Scientist: A histidine sits between a phenylalanine and a tryptophan in one loop of this site. What protein is it part of?

Colleague: Our target, a cupin type-2 domain-containing protein from Alphaproteobacteria. All structures and outcomes here are computed predictions, untested by experiment.

Scientist: The target sequence is: MTPKPVSIADKLSLFAEPWSPKRVGRVDDHDVRLVRLQGEFHWHAHADADEMFLVVGGVLRMHFRERHEDVPQGSFIIVPKGTEHKPEALGGECQVVLFEKSEVVNTGDGVTTARTVADPEYI

The starting minibinder, 81 residues long, is: VPEVTLEEIEAAFETLDEEGLERAAEILERILESERPEELLEAFSEAATARGRRGLKSPREYDIFWAFGRLYWRAKQEAKQ

Predicted complex (target, then binder):
Amino acid sequence: MTPKPVSIADKLSLFAEPWSPKRVGRVDDHDVRLVRLQGEFHWHAHADADEMFLVVGGVLRMHFRERHEDVPQGSFIIVPKGTEHKPEALGGECQVVLFEKSEVVNTGDGVTTARTVADPEYI
Amino acid sequence: VPEVTLEEIEAAFETLDEEGLERAAEILERILESERPEELLEAFSEAATARGRRGLKSPREYDIFWAFGRLYWRAKQEAKQ
Repeated sequence: MTPKPVSIADKLSLFAEPWSPKRVGRVDDHDVRLVRLQGEFHWHAHADADEMFLVVGGVLRMHFRERHEDVPQGSFIIVPKGTEHKPEALGGECQVVLFEKSEVVNTGDGVTTARTVADPEYI
Repeated sequence: VPEVTLEEIEAAFETLDEEGLERAAEILERILESERPEELLEAFSEAATARGRRGLKSPREYDIFWAFGRLYWRAKQEAKQ
């Protein structure tokens, strides 16, 4: 398989729905996902893995219990496992690349396929 | 059509799996048809928050939790119309 660059701008043009992460690549046991965020997501924590939010458009406000951090375009934040957080898109929408652990689903030739409506679509 | 209860909402989040997601979708449709959709949407959001703060324990639970959020976001948009 010959590696090719992935254009984030091209991938963003393929979907418009917020809160619907799309798989755009994979590194070992982590997905590279692209998502549009509008408004606030719910408070949560990941018990087993860190998660990176890389902002490619707009501004992400990441809420923690006692503070928040504003993450502008061109910046990222890594949320450690066990840390409660709530993402918020400032000023309408932000576009974010997520790097987070995913389940490996093998079909015998290493190809991962979507199996449920909750599985993020490869685009 | 029976009124949506807080117990039903909480039960949809008891297991982060496809069955819970299906229940959540049905509950959200009933919420949108109710006399007080905004109040019940807030209750749904509070249940999602409570579940998320307990910790997501696997990549599977991450995916399901994102799907809950997406269903909730869609319902909020529809209620504004």

What does glutamine in place of Tyr62 do, in the binder's fourth helix?

Colleague: It is predicted to weaken binding greatly. Tyrosine rests against target His46 and hydrogen-bonds to target Asp48. Glutamine may be unable to do both, but this candidate has no reliable placement to inspect.

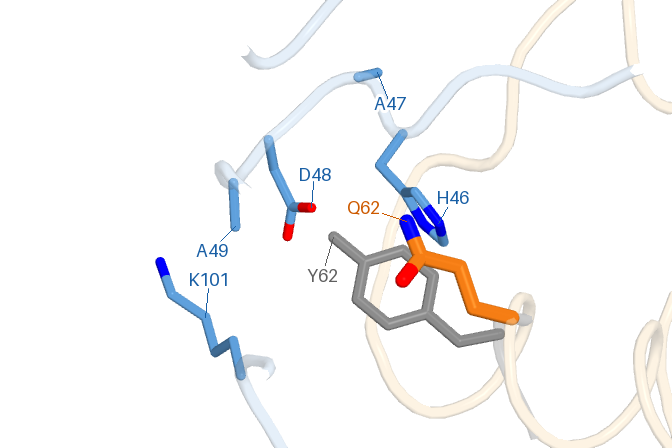
Glutamine (orange) in place of Tyr62 (gray), overlaid on the earlier pose, with target His46 and Asp48 in blue. Dashes in these pictures mark polar contacts in a single prediction; the text counts only contacts that most of the models share.

Scientist: And leucine in place of Phe65, in the same helix?

Colleague: Predicted affinity decreases. Both side chains meet target Phe41, His42 and His44, but binder Ser45 and Tyr72 now lose contact with His42. A flat ring probably suits this aromatic patch better.

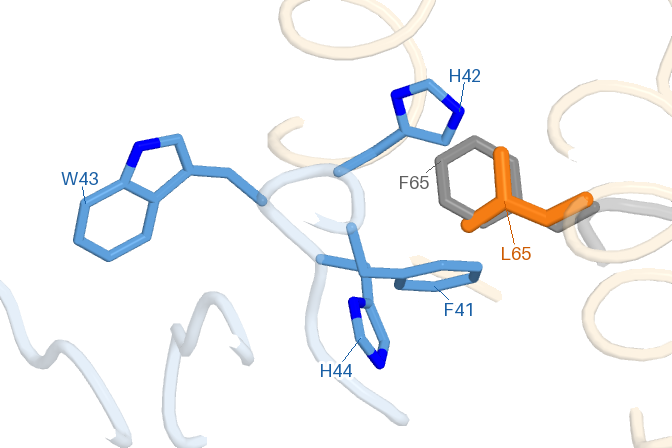
Leucine in place of Phe65, with target Phe41, His42 and His44.

Scientist: What about lysine in place of nearby Asp63?

Colleague: Predicted affinity is essentially unchanged. A salt bridge to target Arg33 gives way to bridges with target Glu103 and Asp119, so these mixed surroundings seem to accept either charge. Aspartate stays.

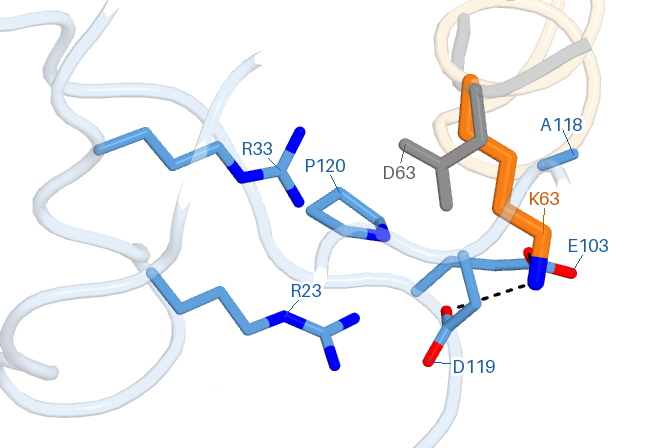
Lysine in place of Asp63, with target Arg33, Glu103 and Asp119.

Scientist: Suppose we combine phenylalanine in place of Leu56, arginine in place of Asp63 and glycine in place of Arg70?

Colleague: That candidate is predicted to bind far worse. Originally, Leu56 touches target His44, Asp63 pairs with target Arg33, and Arg70 hydrogen-bonds to the backbone of target Trp19. The new arrangement is uncertain, and no single substitution can be blamed.

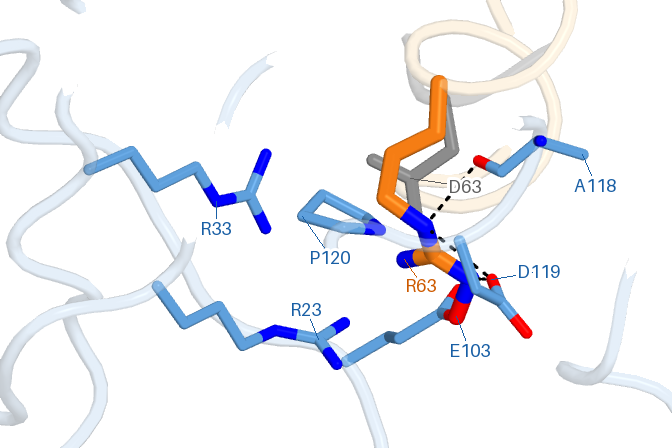
Arginine in place of Asp63, with target Arg33 and Asp119.

Scientist: And tryptophan in place of Leu56, alone?

Colleague: It is expected to reduce affinity sharply. Leucine, in a binder loop, lies against target His44 and makes backbone hydrogen bonds with target Ala45 and Ala47. Tryptophan touches only target His46, suggesting that its bulk disrupts the backbone pairing.

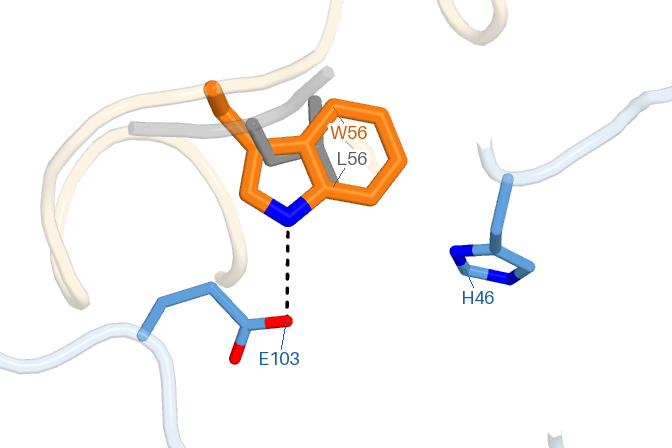
Tryptophan in place of Leu56, with the old binder overlaid on the new pose beside target His46 and Glu103.

Scientist: How about asparagine in place of Arg53, methionine in place of Arg60 and lysine in place of Arg74?

Colleague: Together they are predicted to diminish binding greatly. Arg53 and Arg74 form salt bridges with target Glu84 and Glu17, respectively, and Arg60 hydrogen-bonds to target Thr116. Disturbing these may be costly, though no dependable complex emerges to show it.

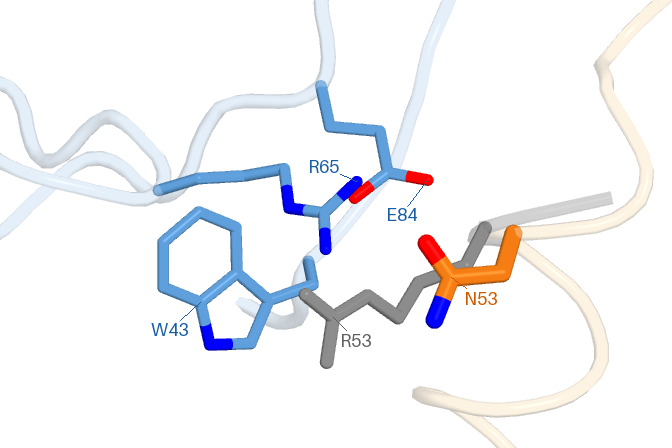
Asparagine in place of Arg53, overlaid on the earlier pose, with target Trp43, Arg65 and Glu84.

Scientist: What happens with methionine in place of Trp66, in the fourth helix?

Colleague: It is predicted to strengthen binding, and this candidate becomes the current lead. Methionine keeps tryptophan's contacts with target Trp19, Pro21 and Phe41, while giving up Val35, Leu37 and Leu98. The contacts alone don't explain the gain; perhaps a flexible chain fits this hydrophobic pocket with less strain.

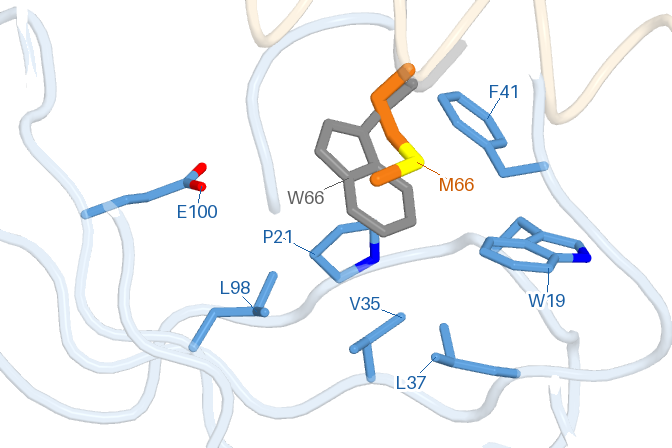
Methionine in place of Trp66, with target Trp19, Pro21, Val35, Leu37, Phe41 and Leu98.

Scientist: On that background, what about glycine in place of Leu56, arginine in place of Asp63 and tyrosine in place of Phe65?

Colleague: Predicted affinity decreases steeply, and the binder has no clear position on the target. Packing around target His44 and the bridge to target Arg33 are both at stake, so the causes can't be separated.

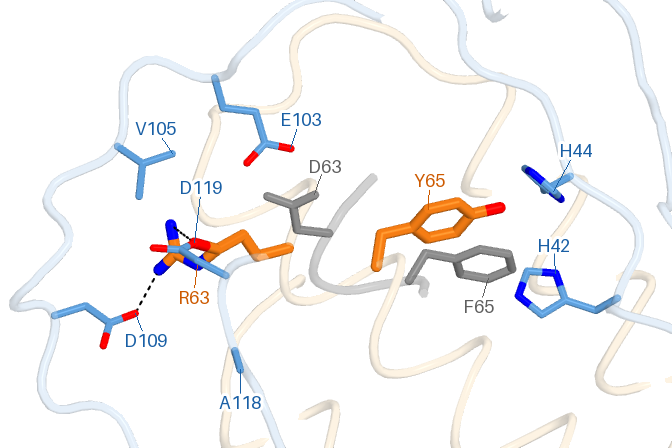
Arginine in place of Asp63 and tyrosine in place of Phe65, with target His42, His44, Glu103 and Asp119.

Scientist: And serine in place of Ala48, in the third helix?

Colleague: That is predicted to weaken binding greatly. Alanine sits against target His42, whereas serine makes no lasting contact and the binder shifts. A hydroxyl may be unwelcome at such close quarters.

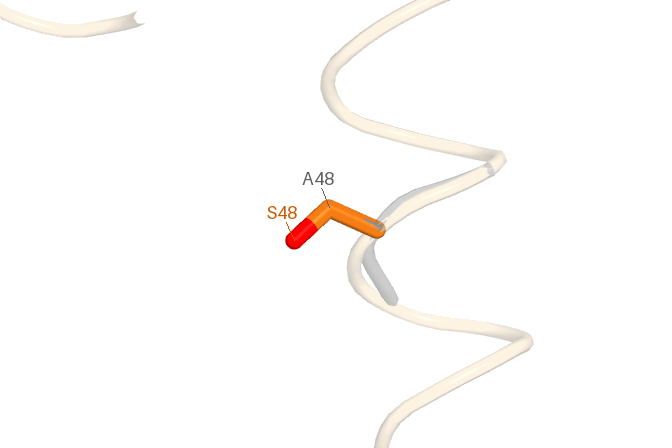
Serine in place of Ala48, with the old binder overlaid on the new pose.

Scientist: What of aspartate in place of Ser45, a turn earlier?

Colleague: Predicted binding is about the same. Aspartate preserves serine's hydrogen bond to target His42 and adds packing against it, but the current lead keeps serine.

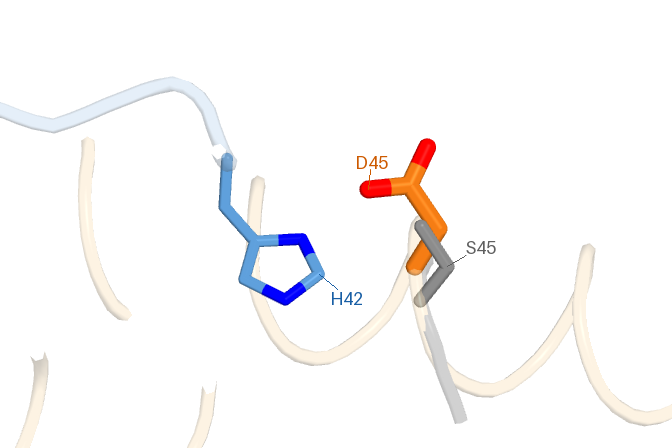
Aspartate in place of Ser45, with target His42.

Scientist: How does asparagine in place of Tyr72 fare, in the fourth helix?

Colleague: The candidate is predicted to bind much worse. Tyrosine's packing against target His42 becomes a hydrogen bond, and binder Ser45 loses its own bond to that histidine. The new polar contact apparently can't make up for those losses.

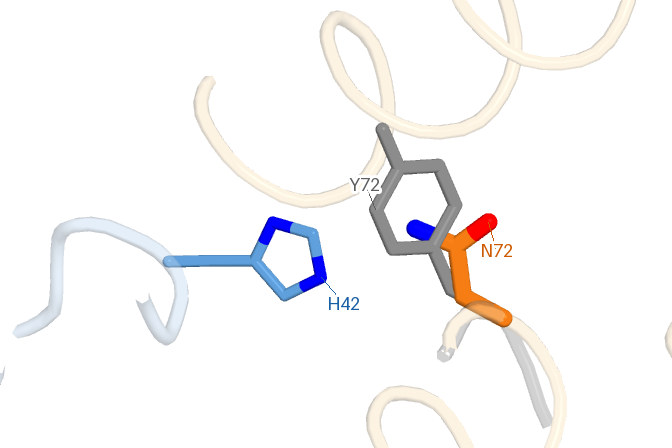
Asparagine in place of Tyr72, with target His42.

Scientist: What about threonine in place of Ser45, proline in place of Tyr62 and tyrosine in place of Phe65?

Colleague: They are expected to reduce affinity greatly. The original residues engage the target loop around His42 and His46, while the new ones can't be placed reliably. Proline may distort the helix, though its effect isn't isolated.

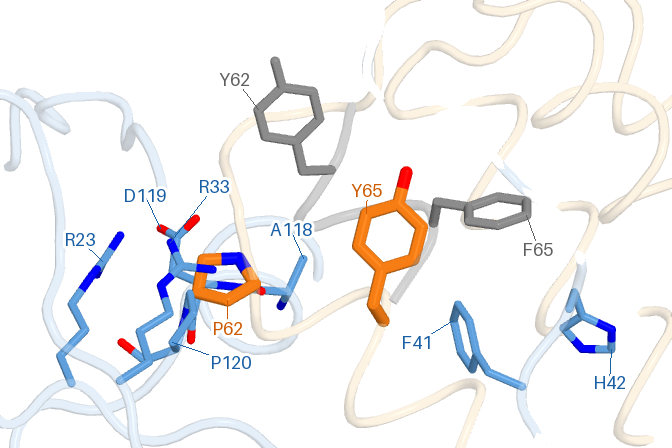
Tyrosine in place of Phe65 and proline in place of Tyr62, overlaid on the earlier pose, with target Arg33, Phe41 and His42.

Scientist: And arginine in place of Tyr62, histidine in place of Arg70 and phenylalanine in place of Tyr72?

Colleague: Predicted affinity decreases sharply. Arg62 gains salt bridges to target Asp48 and Glu100, and Phe72 still meets target His42. However, His70 trades hydrogen bonds to the target backbone at Trp19 and Val117 for bonding at Pro18, and binder Arg74 loses target Glu17. The losses may outweigh the new bridges.

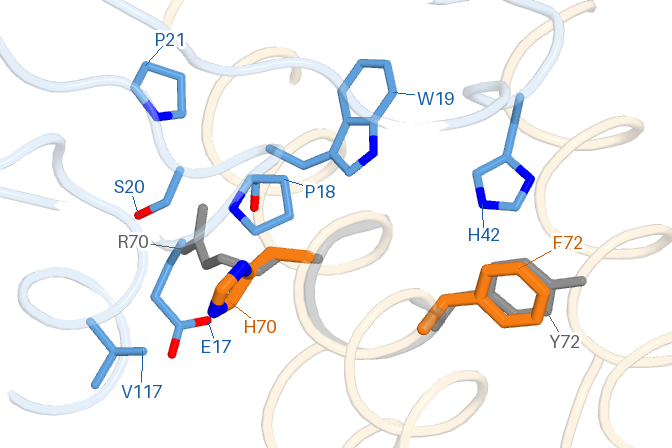
Histidine in place of Arg70 and phenylalanine in place of Tyr72, with target Glu17, Pro18, Trp19 and His42.

Scientist: What does glutamine in place of Ala48 do?

Colleague: It is predicted to diminish binding severely, leaving no trustworthy model of the complex. Taken with the serine result, this suggests that the spot against target His42 needs something both small and nonpolar.

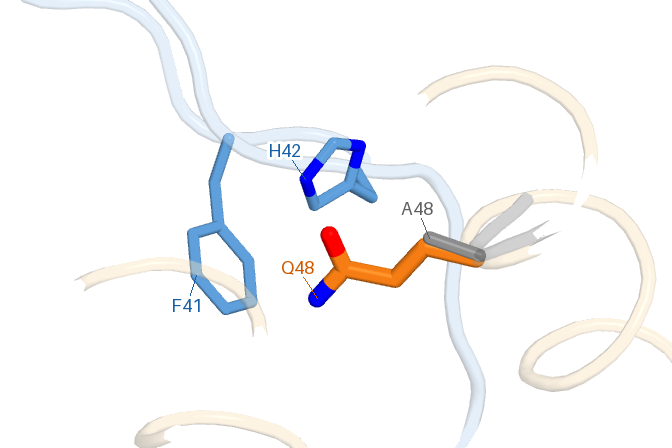
Glutamine in place of Ala48, overlaid on the earlier pose, with target Phe41 and His42.

Scientist: How about alanine in place of Leu21, glutamine in place of Leu56 and leucine in place of Arg70?

Colleague: This candidate is predicted to bind far worse, and its placement is unclear. Leu21, in the second helix, only grazes target Ala118. Leu56 and Arg70 engage the target's His44 and Trp19 loops, so they are likelier causes, though neither is singled out.

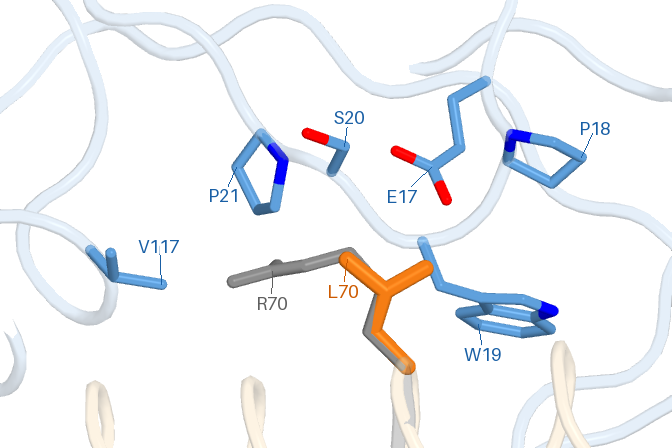
Leucine in place of Arg70, overlaid on the earlier pose, with target Glu17, Trp19 and Ser20.

Scientist: And aspartate in place of Ser45, asparagine in place of Thr49 and arginine in place of Ala50, all in the third helix?

Colleague: The set is expected to enhance affinity, and it joins Met66 in the current lead. Asn49 keeps threonine's packing against target Trp43 and adds a hydrogen bond to its backbone. Asp45 again bonds to and leans on target His42, while position 50 still makes no lasting contact. Aspartate alone made little difference, so the new backbone bond is a plausible but unproven explanation.

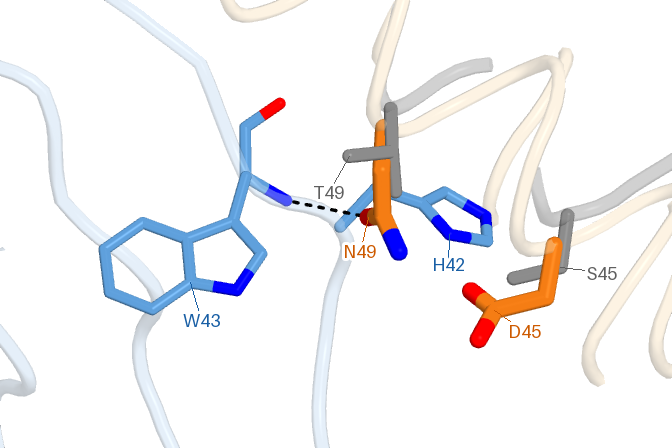
Asparagine in place of Thr49 and aspartate in place of Ser45, with target His42 and Trp43.

Scientist: What about tyrosine in place of Arg60, in the fourth helix?

Colleague: Predicted affinity holds roughly steady. Arginine lies against target Thr116, while tyrosine only brushes it and target Glu103, suggesting that this contact contributes little. Arginine stays.

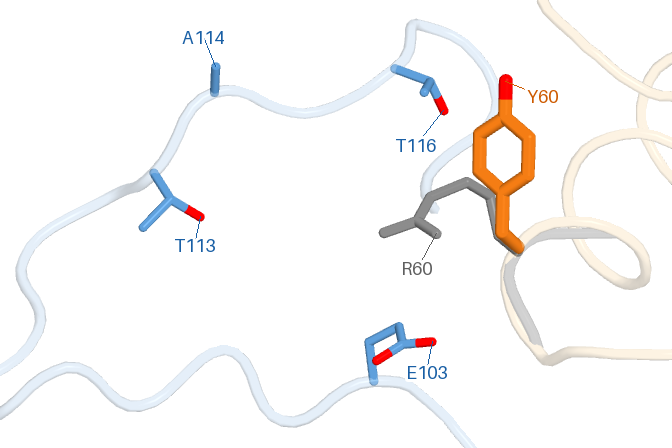
Tyrosine in place of Arg60, with target Glu103 and Thr116.

Scientist: Which candidate is best overall?

Colleague: The one carrying Asp45, Asn49, Arg50 and Met66. It is predicted to bind far better than the starting design, with a confidently modelled interface. Its sequence is: VPEVTLEEIEAAFETLDEEGLERAAEILERILESERPEELLEAFDEAANRRGRRGLKSPREYDIFMAFGRLYWRAKQEAKQ

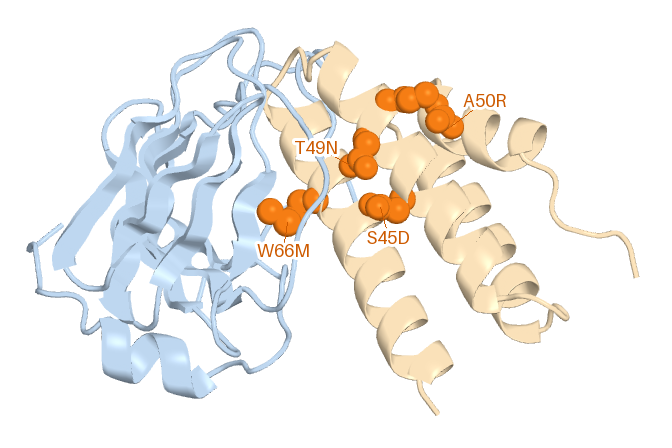
The final complex, with the target pale blue, the binder pale orange and side chains that differ from the start as orange spheres.

Scientist: So what does this target want from a binder?

Colleague: The predictions favor surrounding target His42 with the binder's small, nonpolar Ala48, aromatic Phe65 and Tyr72, and a hydrogen-bonding serine or aspartate at 45. Further along that target loop, they favor binder Tyr62 and the backbone pairing of Leu56, with Asn49 supported only as part of a combination. In the pocket by target Trp19, flexible methionine is preferred to tryptophan at binder position 66. Binder Arg53, Arg70 and Arg74 seem worth keeping, although they change only in groups, while positions 60 and 63 allow some variation. The things to avoid are a polar or larger side chain at binder position 48, tryptophan's bulk at 56, and losing the ring at 62, 65 or 72.